Researcher: This site on a bacterial ester cyclase mixes exposed hydrophobic side chains with both positive and negative charges. How can an antibody Fv cover the greasy parts while accommodating the charged ones?

Target sequence: MRRFIDEVWNKGNVDVADEIFHPEASSPSAPALPLGAEGVKFIVKMMRDAFSDYWMEITHIVAEDDRVAARFRQGGTHDGDLMGIAPTGKKVEWTEIGVLRIADGKVVESWYDVDMLGLMGQLGVGGSGGGN

Starting Fv, heavy chain (HC) and light chain (LC): VH: EVKLVESGGGLVQPGGSLKLSCATSGFTFSNYYMYWVRQNSEKRLEWVAFIMRSGDLTFYADIVKGRFTISRDNAKNTLYLQMSRLKSEDTAMYYCTRSQPTLHPDGTLLLNLDDWGQGTLVTVSA VL: DIQMTQTTSSLSASLGDRVTISCRASQDISRLLNWYQQKPDGTVKLLIFYADSLRSGVPSRFSGSGSGTDYSLTISNLEQEDIATYFCQQNYRGKITFGGGTKLEIL

Here is the predicted structure of the unmutated complex.
């Protein structure tokens, strides 16, 4: 877990994800992303493009049987496009919980819950009255 | 006005190389993810390649991996496709498309082929 | 690879008709299904995304529906400008595939 956060998310060394994730690792909560390490590389690059000073840290970590669960804090300055939201320049911080299932030393399945409502609130998203 | 204009198509022999360009205007090119999509003579559409807005992550259809390279020059508002070791099955109209990532209210990330160019024809024939 | 099937390759209808174009995926694609219109001159436009969301600027006579493996595009009150080929497209797990297209002709 810690190597994943430090190398991939904090440093942008996304190729390290190939060492951590099984090629067919699934993420049931993110159906639009590629399986395995490719999906991880995509989301990491997307977030680091939106927040040039992006950071993430583990606040809590627990393990039971073949599962690891962690709570994260993450943040940065919104200086790039984020999923259609133009740069606001705001410094923001939000939380995430992830659960990883491990087999043969690799992640084979993952679930994530991100405080998107909190993030969007800090960015001021929701002022679009006529957006369809 | 959003414009995407492909160029660089032509007739090439099998095993040859060709570089396609897509000149863009009317939008901030560096904020968009870009795709190449092709349509063969049977009118079937096939995704070819994808590039993130910074250019540092790319994905390819399996049938072109190792032969094609997508790239972009954000200072020139131009997308590229370098094609090598061309085969007859690469004969198609090649379109560039732009995509704005969006988040659906249910939390799903959406990547659509929002706007398309008019295409440039590549013919691979002996 | 996820195969997208449009079993009807050509469809004829009259002005004012209501037509429905079907699209089937070889597996569940979690509603990550788009519809595109290709006019006879080759121009391609996104009509519907995420199964049933209408792109801004697309006439409300176009609608989409479906889930799982079965999806459809409905055109109500058919107009002359709707003469085109319609393609479904999925983006499940980032590997885009398209249906074979359905050509719509006016009698």

Modeller: All structures and binding effects here are computed from modelled interfaces, and none is measured. Numbering runs sequentially along each chain. At the start, HC CDR-H2 faces the target's helical Phe42, Lys45 and Asp49, CDR-H3 reaches its Met83 loop, and the LC meets its Pro31 loop. Each variant is compared with the template, the best design so far.

Researcher: What does HC S54K do in CDR-H2?

Modeller: It is predicted to strengthen binding. Serine only grazes target Asp49, whereas lysine lies against it and forms a salt bridge. The added reach and positive charge probably outweigh the loss of HC Arg53's hydrogen bond to the target's Asp81 backbone. This becomes the template.

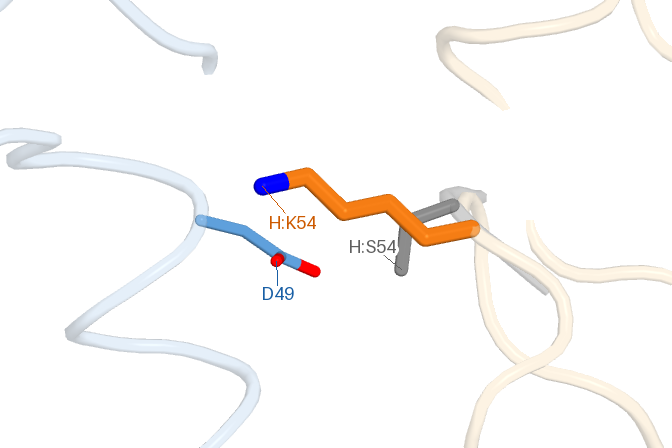
HC S54K beside target Asp49, with the old side chain gray, the new one orange and the target blue. These views use one predicted model apiece and draw its polar contacts as dashes; some don't hold up in repeat predictions, and the text doesn't count them.

Researcher: And HC R53K with F59W, in the same loop?

Modeller: The pair comes out ahead in the prediction and is carried forward. Lys53 gives up arginine's salt bridge to target Asp81, but hydrogen-bonds to its backbone and touches Asp49. Trp59 retains phenylalanine's contact with target Pro34, reaches Phe42 and hydrogen-bonds to Glu38. A larger ring bearing an NH donor seems suited to this mixed patch, though neither mutation can take the credit alone.

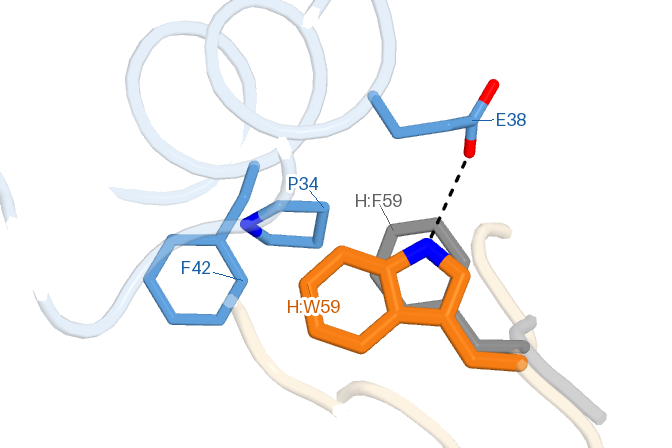
HC F59W with target Pro34, Glu38 and Phe42.

Researcher: What about HC Y33F with LC R55Q and R93N?

Modeller: That variant underperforms in silico. In CDR-H1, Phe33 rests on target Phe42 as tyrosine does, and LC position 55 makes no lasting contact either way. In CDR-L3, Asn93 keeps the main-chain bond to target Pro31 but loses arginine's hydrogen bonds to the Ser27, Ala30 and Leu33 backbone. The cost cannot be assigned to any one mutation.

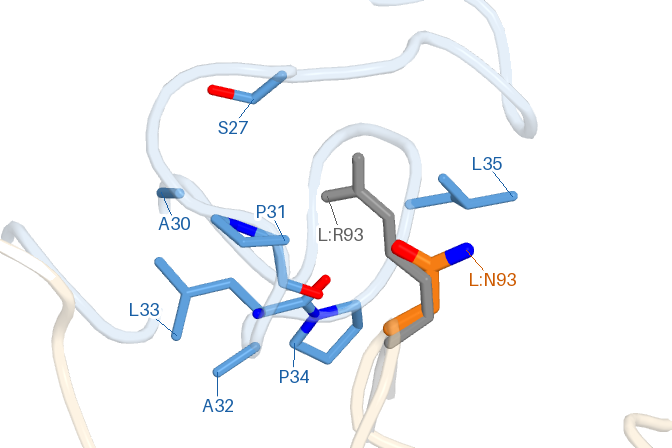
LC R93N with target Ser27 and the stretch from Ala30 to Leu35.

Researcher: How does HC T102M fare in CDR-H3?

Modeller: The prediction is essentially unchanged, so the template stays. Threonine brushes target Met83 and the C-terminal tail, while methionine finds no stable partner.

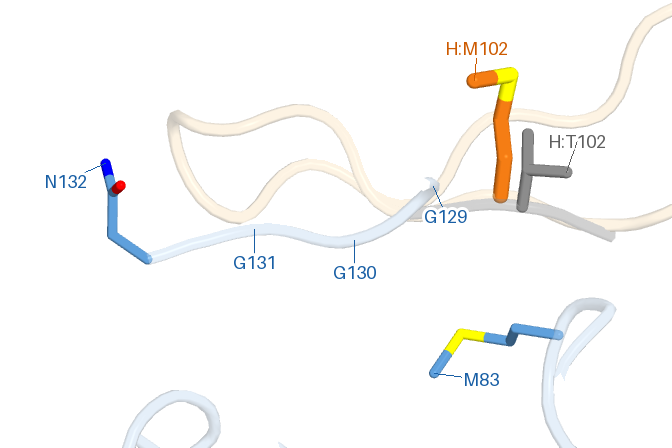
HC T102M with target Met83 and Gly129 to Asn132.

Researcher: And LC Y92L in CDR-L3?

Modeller: It comes out level and is not adopted. Leucine sits against target Pro31 as tyrosine does, suggesting that an aromatic ring is unnecessary there. LC Ser30's contact with Pro31 and LC Arg93's bond to target Leu33 disappear without evident cost.

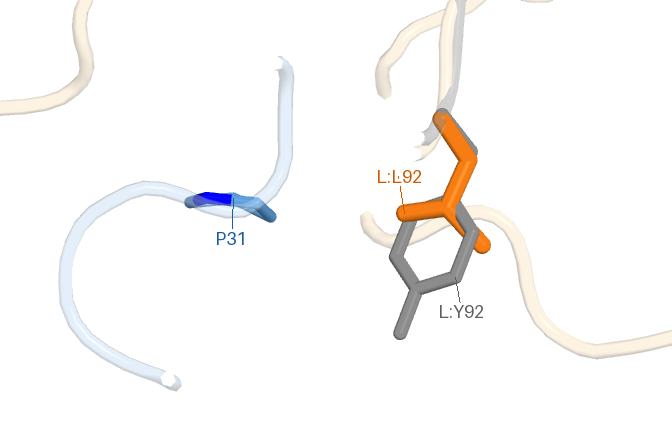
LC Y92L beside target Pro31.

Researcher: What happens with HC Y33N and L57N?

Modeller: Together they are predicted to weaken binding. Both asparagines only skim the target, whereas Tyr33 contacts its Phe42 and Leu57 lies across its Lys41, Phe42 and Lys45. HC Lys53 gains salt bridges to target Asp49 and Asp81, but the links from HC Asp56 to target Lys45 and HC Trp59 to target Glu38 lose their salt bridge and hydrogen bond, respectively. Losing leucine's nonpolar cover is one plausible cause.

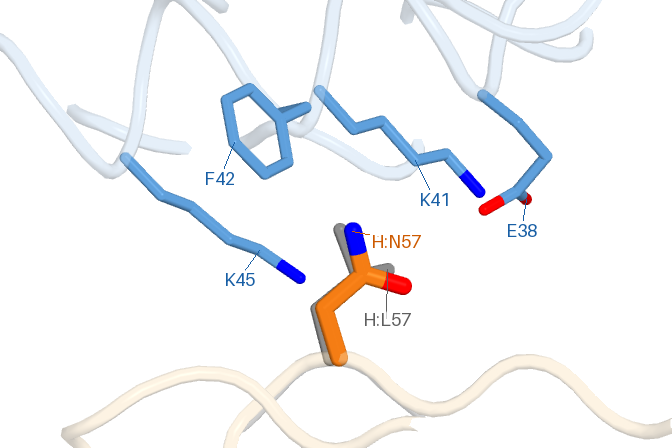
HC L57N with target Glu38, Lys41, Phe42 and Lys45.

Researcher: And HC L57D with L103M?

Modeller: This falls far behind in the prediction. Asp57 forms a salt bridge with target Lys45 but abandons Lys41 and Phe42. In CDR-H3, Met103 keeps leucine's contact with target Met83 and loses Met116. Both polar replacements of Leu57 accompany a decline, so I infer that the target's phenyl ring and lysine stems prefer a hydrophobic neighbour.

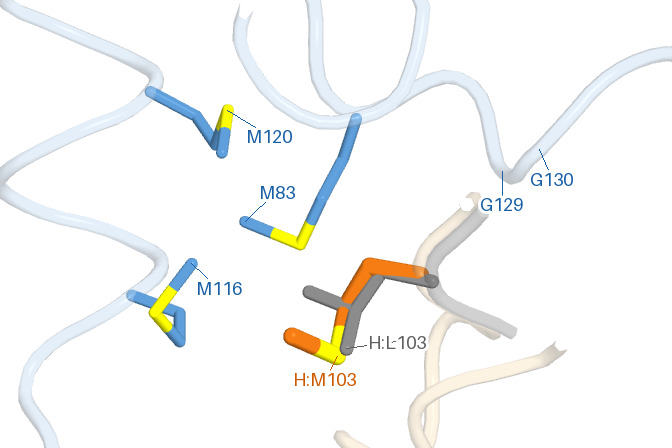
HC L103M with target Met83, Met116, Met120, Gly129 and Gly130.

Researcher: What about HC Y33D with LC Y92L and R93N?

Modeller: This combination outperforms the template in silico and replaces it. Asp33 largely leaves target Phe42, Leu92 takes over tyrosine's contact with Pro31, and Asn93 keeps the main-chain bond and Leu35 contact while shedding arginine's other bonds. HC Lys53 gains salt bridges to target Asp49 and Asp81, and HC Gln100 reaches Met83. Those bridges also appear in the weaker-predicted Y33N and L57N variant, so the contacts do not fully explain the gain. Evidently Arg93's extra bonds are dispensable in this setting.

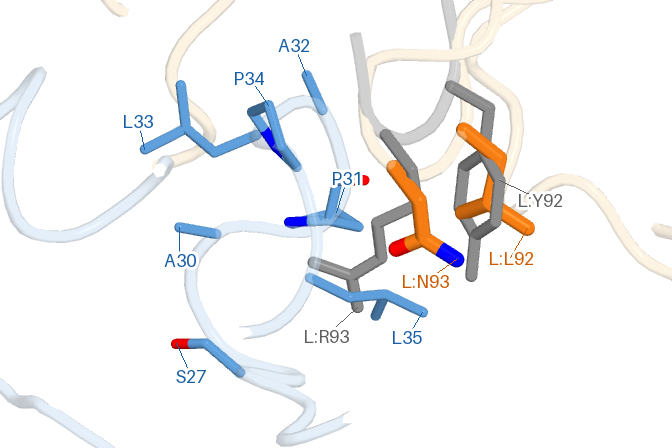
LC R93N and Y92L with target Ser27 and Ala30 to Leu35.

Researcher: On that template, what do HC T102M and LC N91Y do?

Modeller: They make little predicted difference and are left out. Met102 reaches target Gly130 and Gly131, and Tyr91 settles against Ala32, which asparagine only grazes. HC Leu111 also gains Ala32, but HC Thr108 loses Pro31 and HC Leu109 loses Phe42, so the changes may cancel.

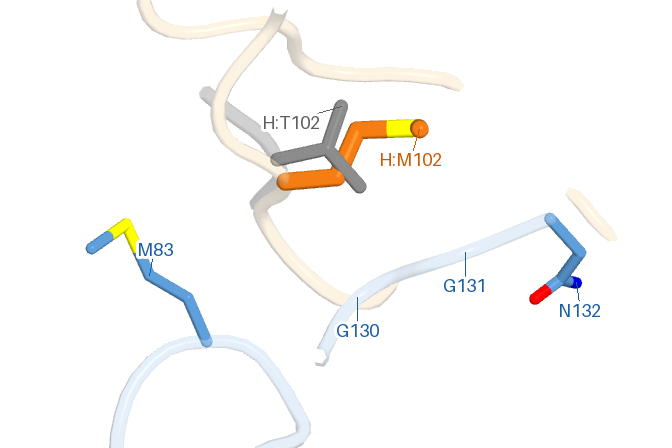
HC T102M with target Met83, Gly130, Gly131 and Asn132.

Researcher: How about LC L32P with N93G?

Modeller: The variant comes out behind in the prediction. In CDR-L1, proline loses leucine's contacts with target Pro31 and Ala32. Gly93 preserves the main-chain bond but has no side chain to meet target Leu35. Thinner packing is a likely cause, although both substitutions could also alter loop shape.

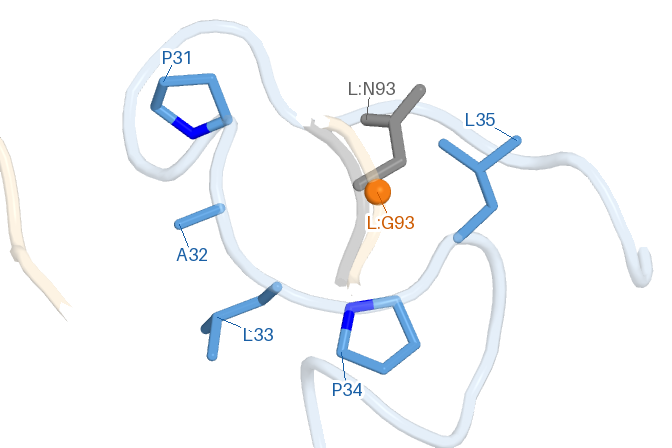
LC N93G with target Pro31 to Leu35.

Researcher: And HC T102M alone on this template?

Modeller: Predicted binding hardly moves. Neither side chain keeps a hold on the target.

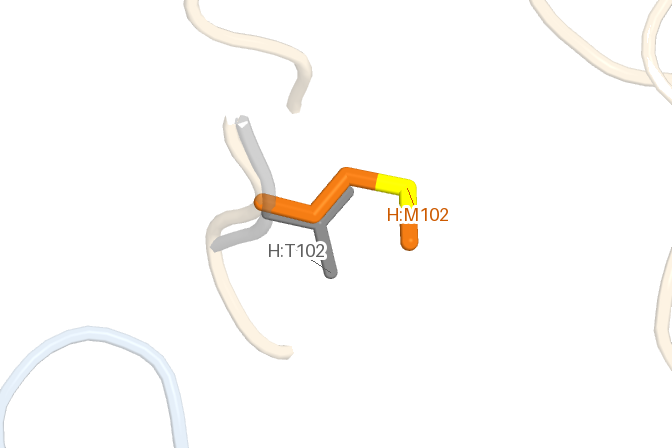
HC T102M, with no target residue near enough to draw.

Researcher: What does HC T108I do in CDR-H3?

Modeller: It ties with the template in silico. Both side chains are beta-branched and touch target Pro31, so the hydroxyl appears to matter little.

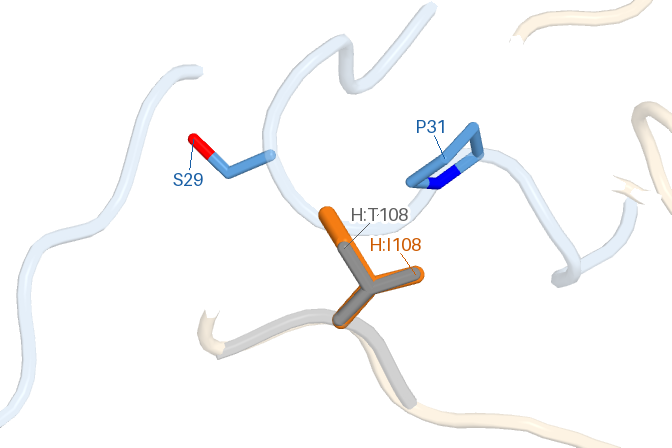
HC T108I with target Ser29 and Pro31.

Researcher: And HC T102M and T108I together with LC S53E?

Modeller: The result is level in the prediction. Ile108 keeps the contact with target Pro31, while HC position 102 and LC position 53, in CDR-L2, have no steady partner before or after.

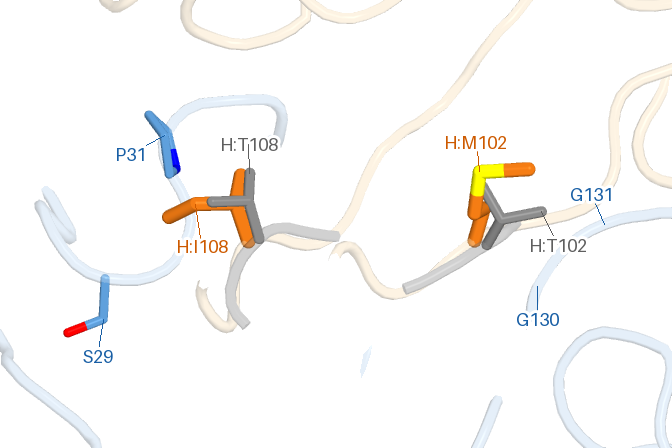
HC T108I and T102M with target Ser29, Pro31, Gly130 and Gly131.

Researcher: What about HC T102M with LC S30G?

Modeller: No real change is predicted, and the template stands. Neither position engages the target consistently with either side chain.

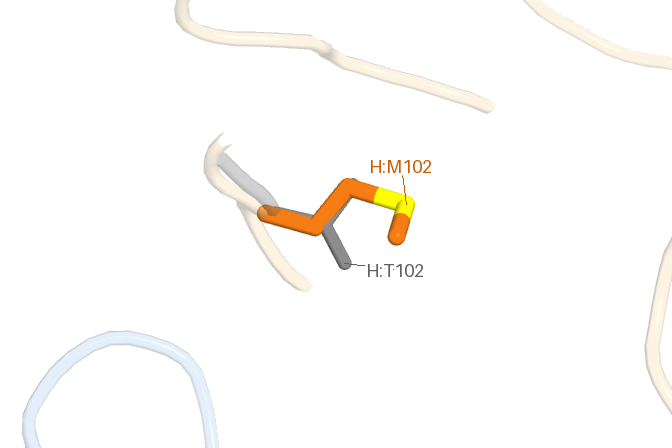
HC T102M, without any target residue in drawing range.

Researcher: How do HC D56N and L111N fare with LC L32G?

Modeller: They are predicted to weaken binding greatly. Asn56 stays against target Lys45, but a backbone hydrogen bond replaces the salt bridge. Asn111, in CDR-H3, loses leucine's contact with target Phe42, and Gly32 loses Pro31 and Ala32. Charge pairing and hydrophobic packing go at once, so their shares cannot be separated.

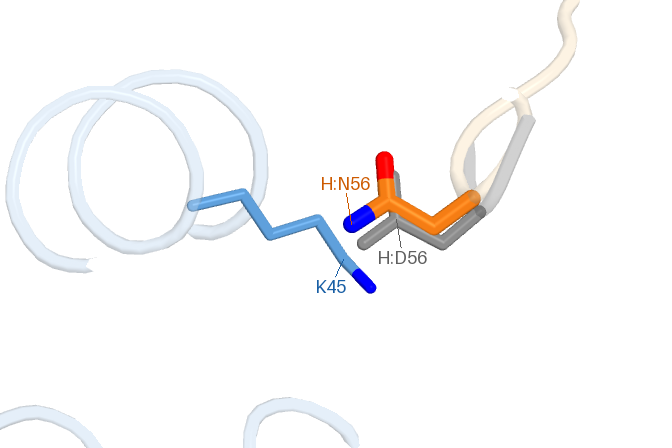
HC D56N beside target Lys45.

Researcher: And HC L103M with LC N91Y?

Modeller: They perform about like the template in silico and are not kept. Met103 adds target Met83 to leucine's Met116 contact, while Tyr91 again gains Ala32 as HC Thr108 and Leu109 lose contacts. Methionine seems tolerated here, which points toward L57D in the earlier large decline, though the templates differ.

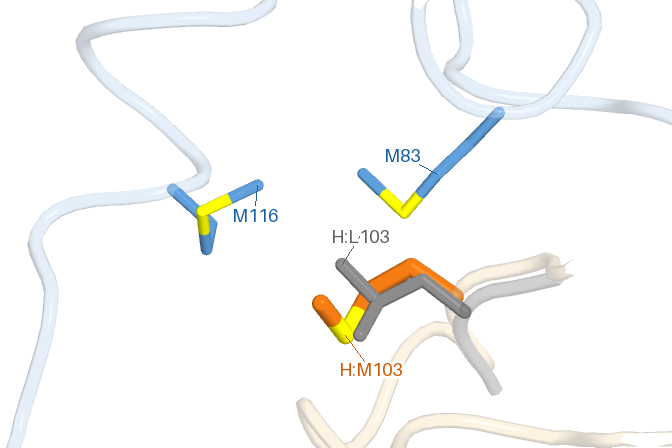
HC L103M with target Met83 and Met116.

Researcher: Which design is best overall?

Modeller: The one carrying HC Y33D, R53K, S54K and F59W with LC Y92L and R93N. It comes out far ahead of the start in the prediction, with a confidently modelled interface.

Final sequence: VH: EVKLVESGGGLVQPGGSLKLSCATSGFTFSNYDMYWVRQNSEKRLEWVAFIMKKGDLTWYADIVKGRFTISRDNAKNTLYLQMSRLKSEDTAMYYCTRSQPTLHPDGTLLLNLDDWGQGTLVTVSA VL: DIQMTQTTSSLSASLGDRVTISCRASQDISRLLNWYQQKPDGTVKLLIFYADSLRSGVPSRFSGSGSGTDYSLTISNLEQEDIATYFCQQNLNGKITFGGGTKLEIL

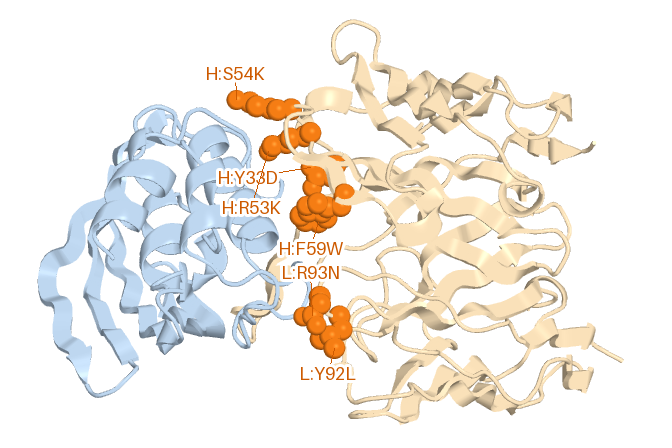
The final complex, with the target pale blue, the binder pale orange and side chains differing from the start as orange spheres.

Researcher: So what does this target want from a binder?

Modeller: The predictions favor a hydrophobic centre with matched charges around it. Target Phe42 is covered by HC Phe50, Met52, Leu57, Trp59, Pro101, Leu109 and Leu111, with Trp59 also hydrogen-bonding to Glu38. HC Lys53 and Lys54 meet the acidic patch of target Asp49 and Asp81, and HC Asp56 pairs with Lys45. Lys54 is the only gain shown in isolation.

At the target's Pro31 loop, they favor nonpolar contact from LC Leu32 and Leu92, main-chain bonds from LC positions 93 and 94, and a side chain at 93 that reaches Leu35.

They argue against polar residues at HC 57, even for a salt bridge, and against stripping the contacts of LC Leu32, HC Asp56 or HC Leu111, although that evidence comes from combined mutations. Added hydrophobicity at HC 102 or 108 brings no predicted benefit.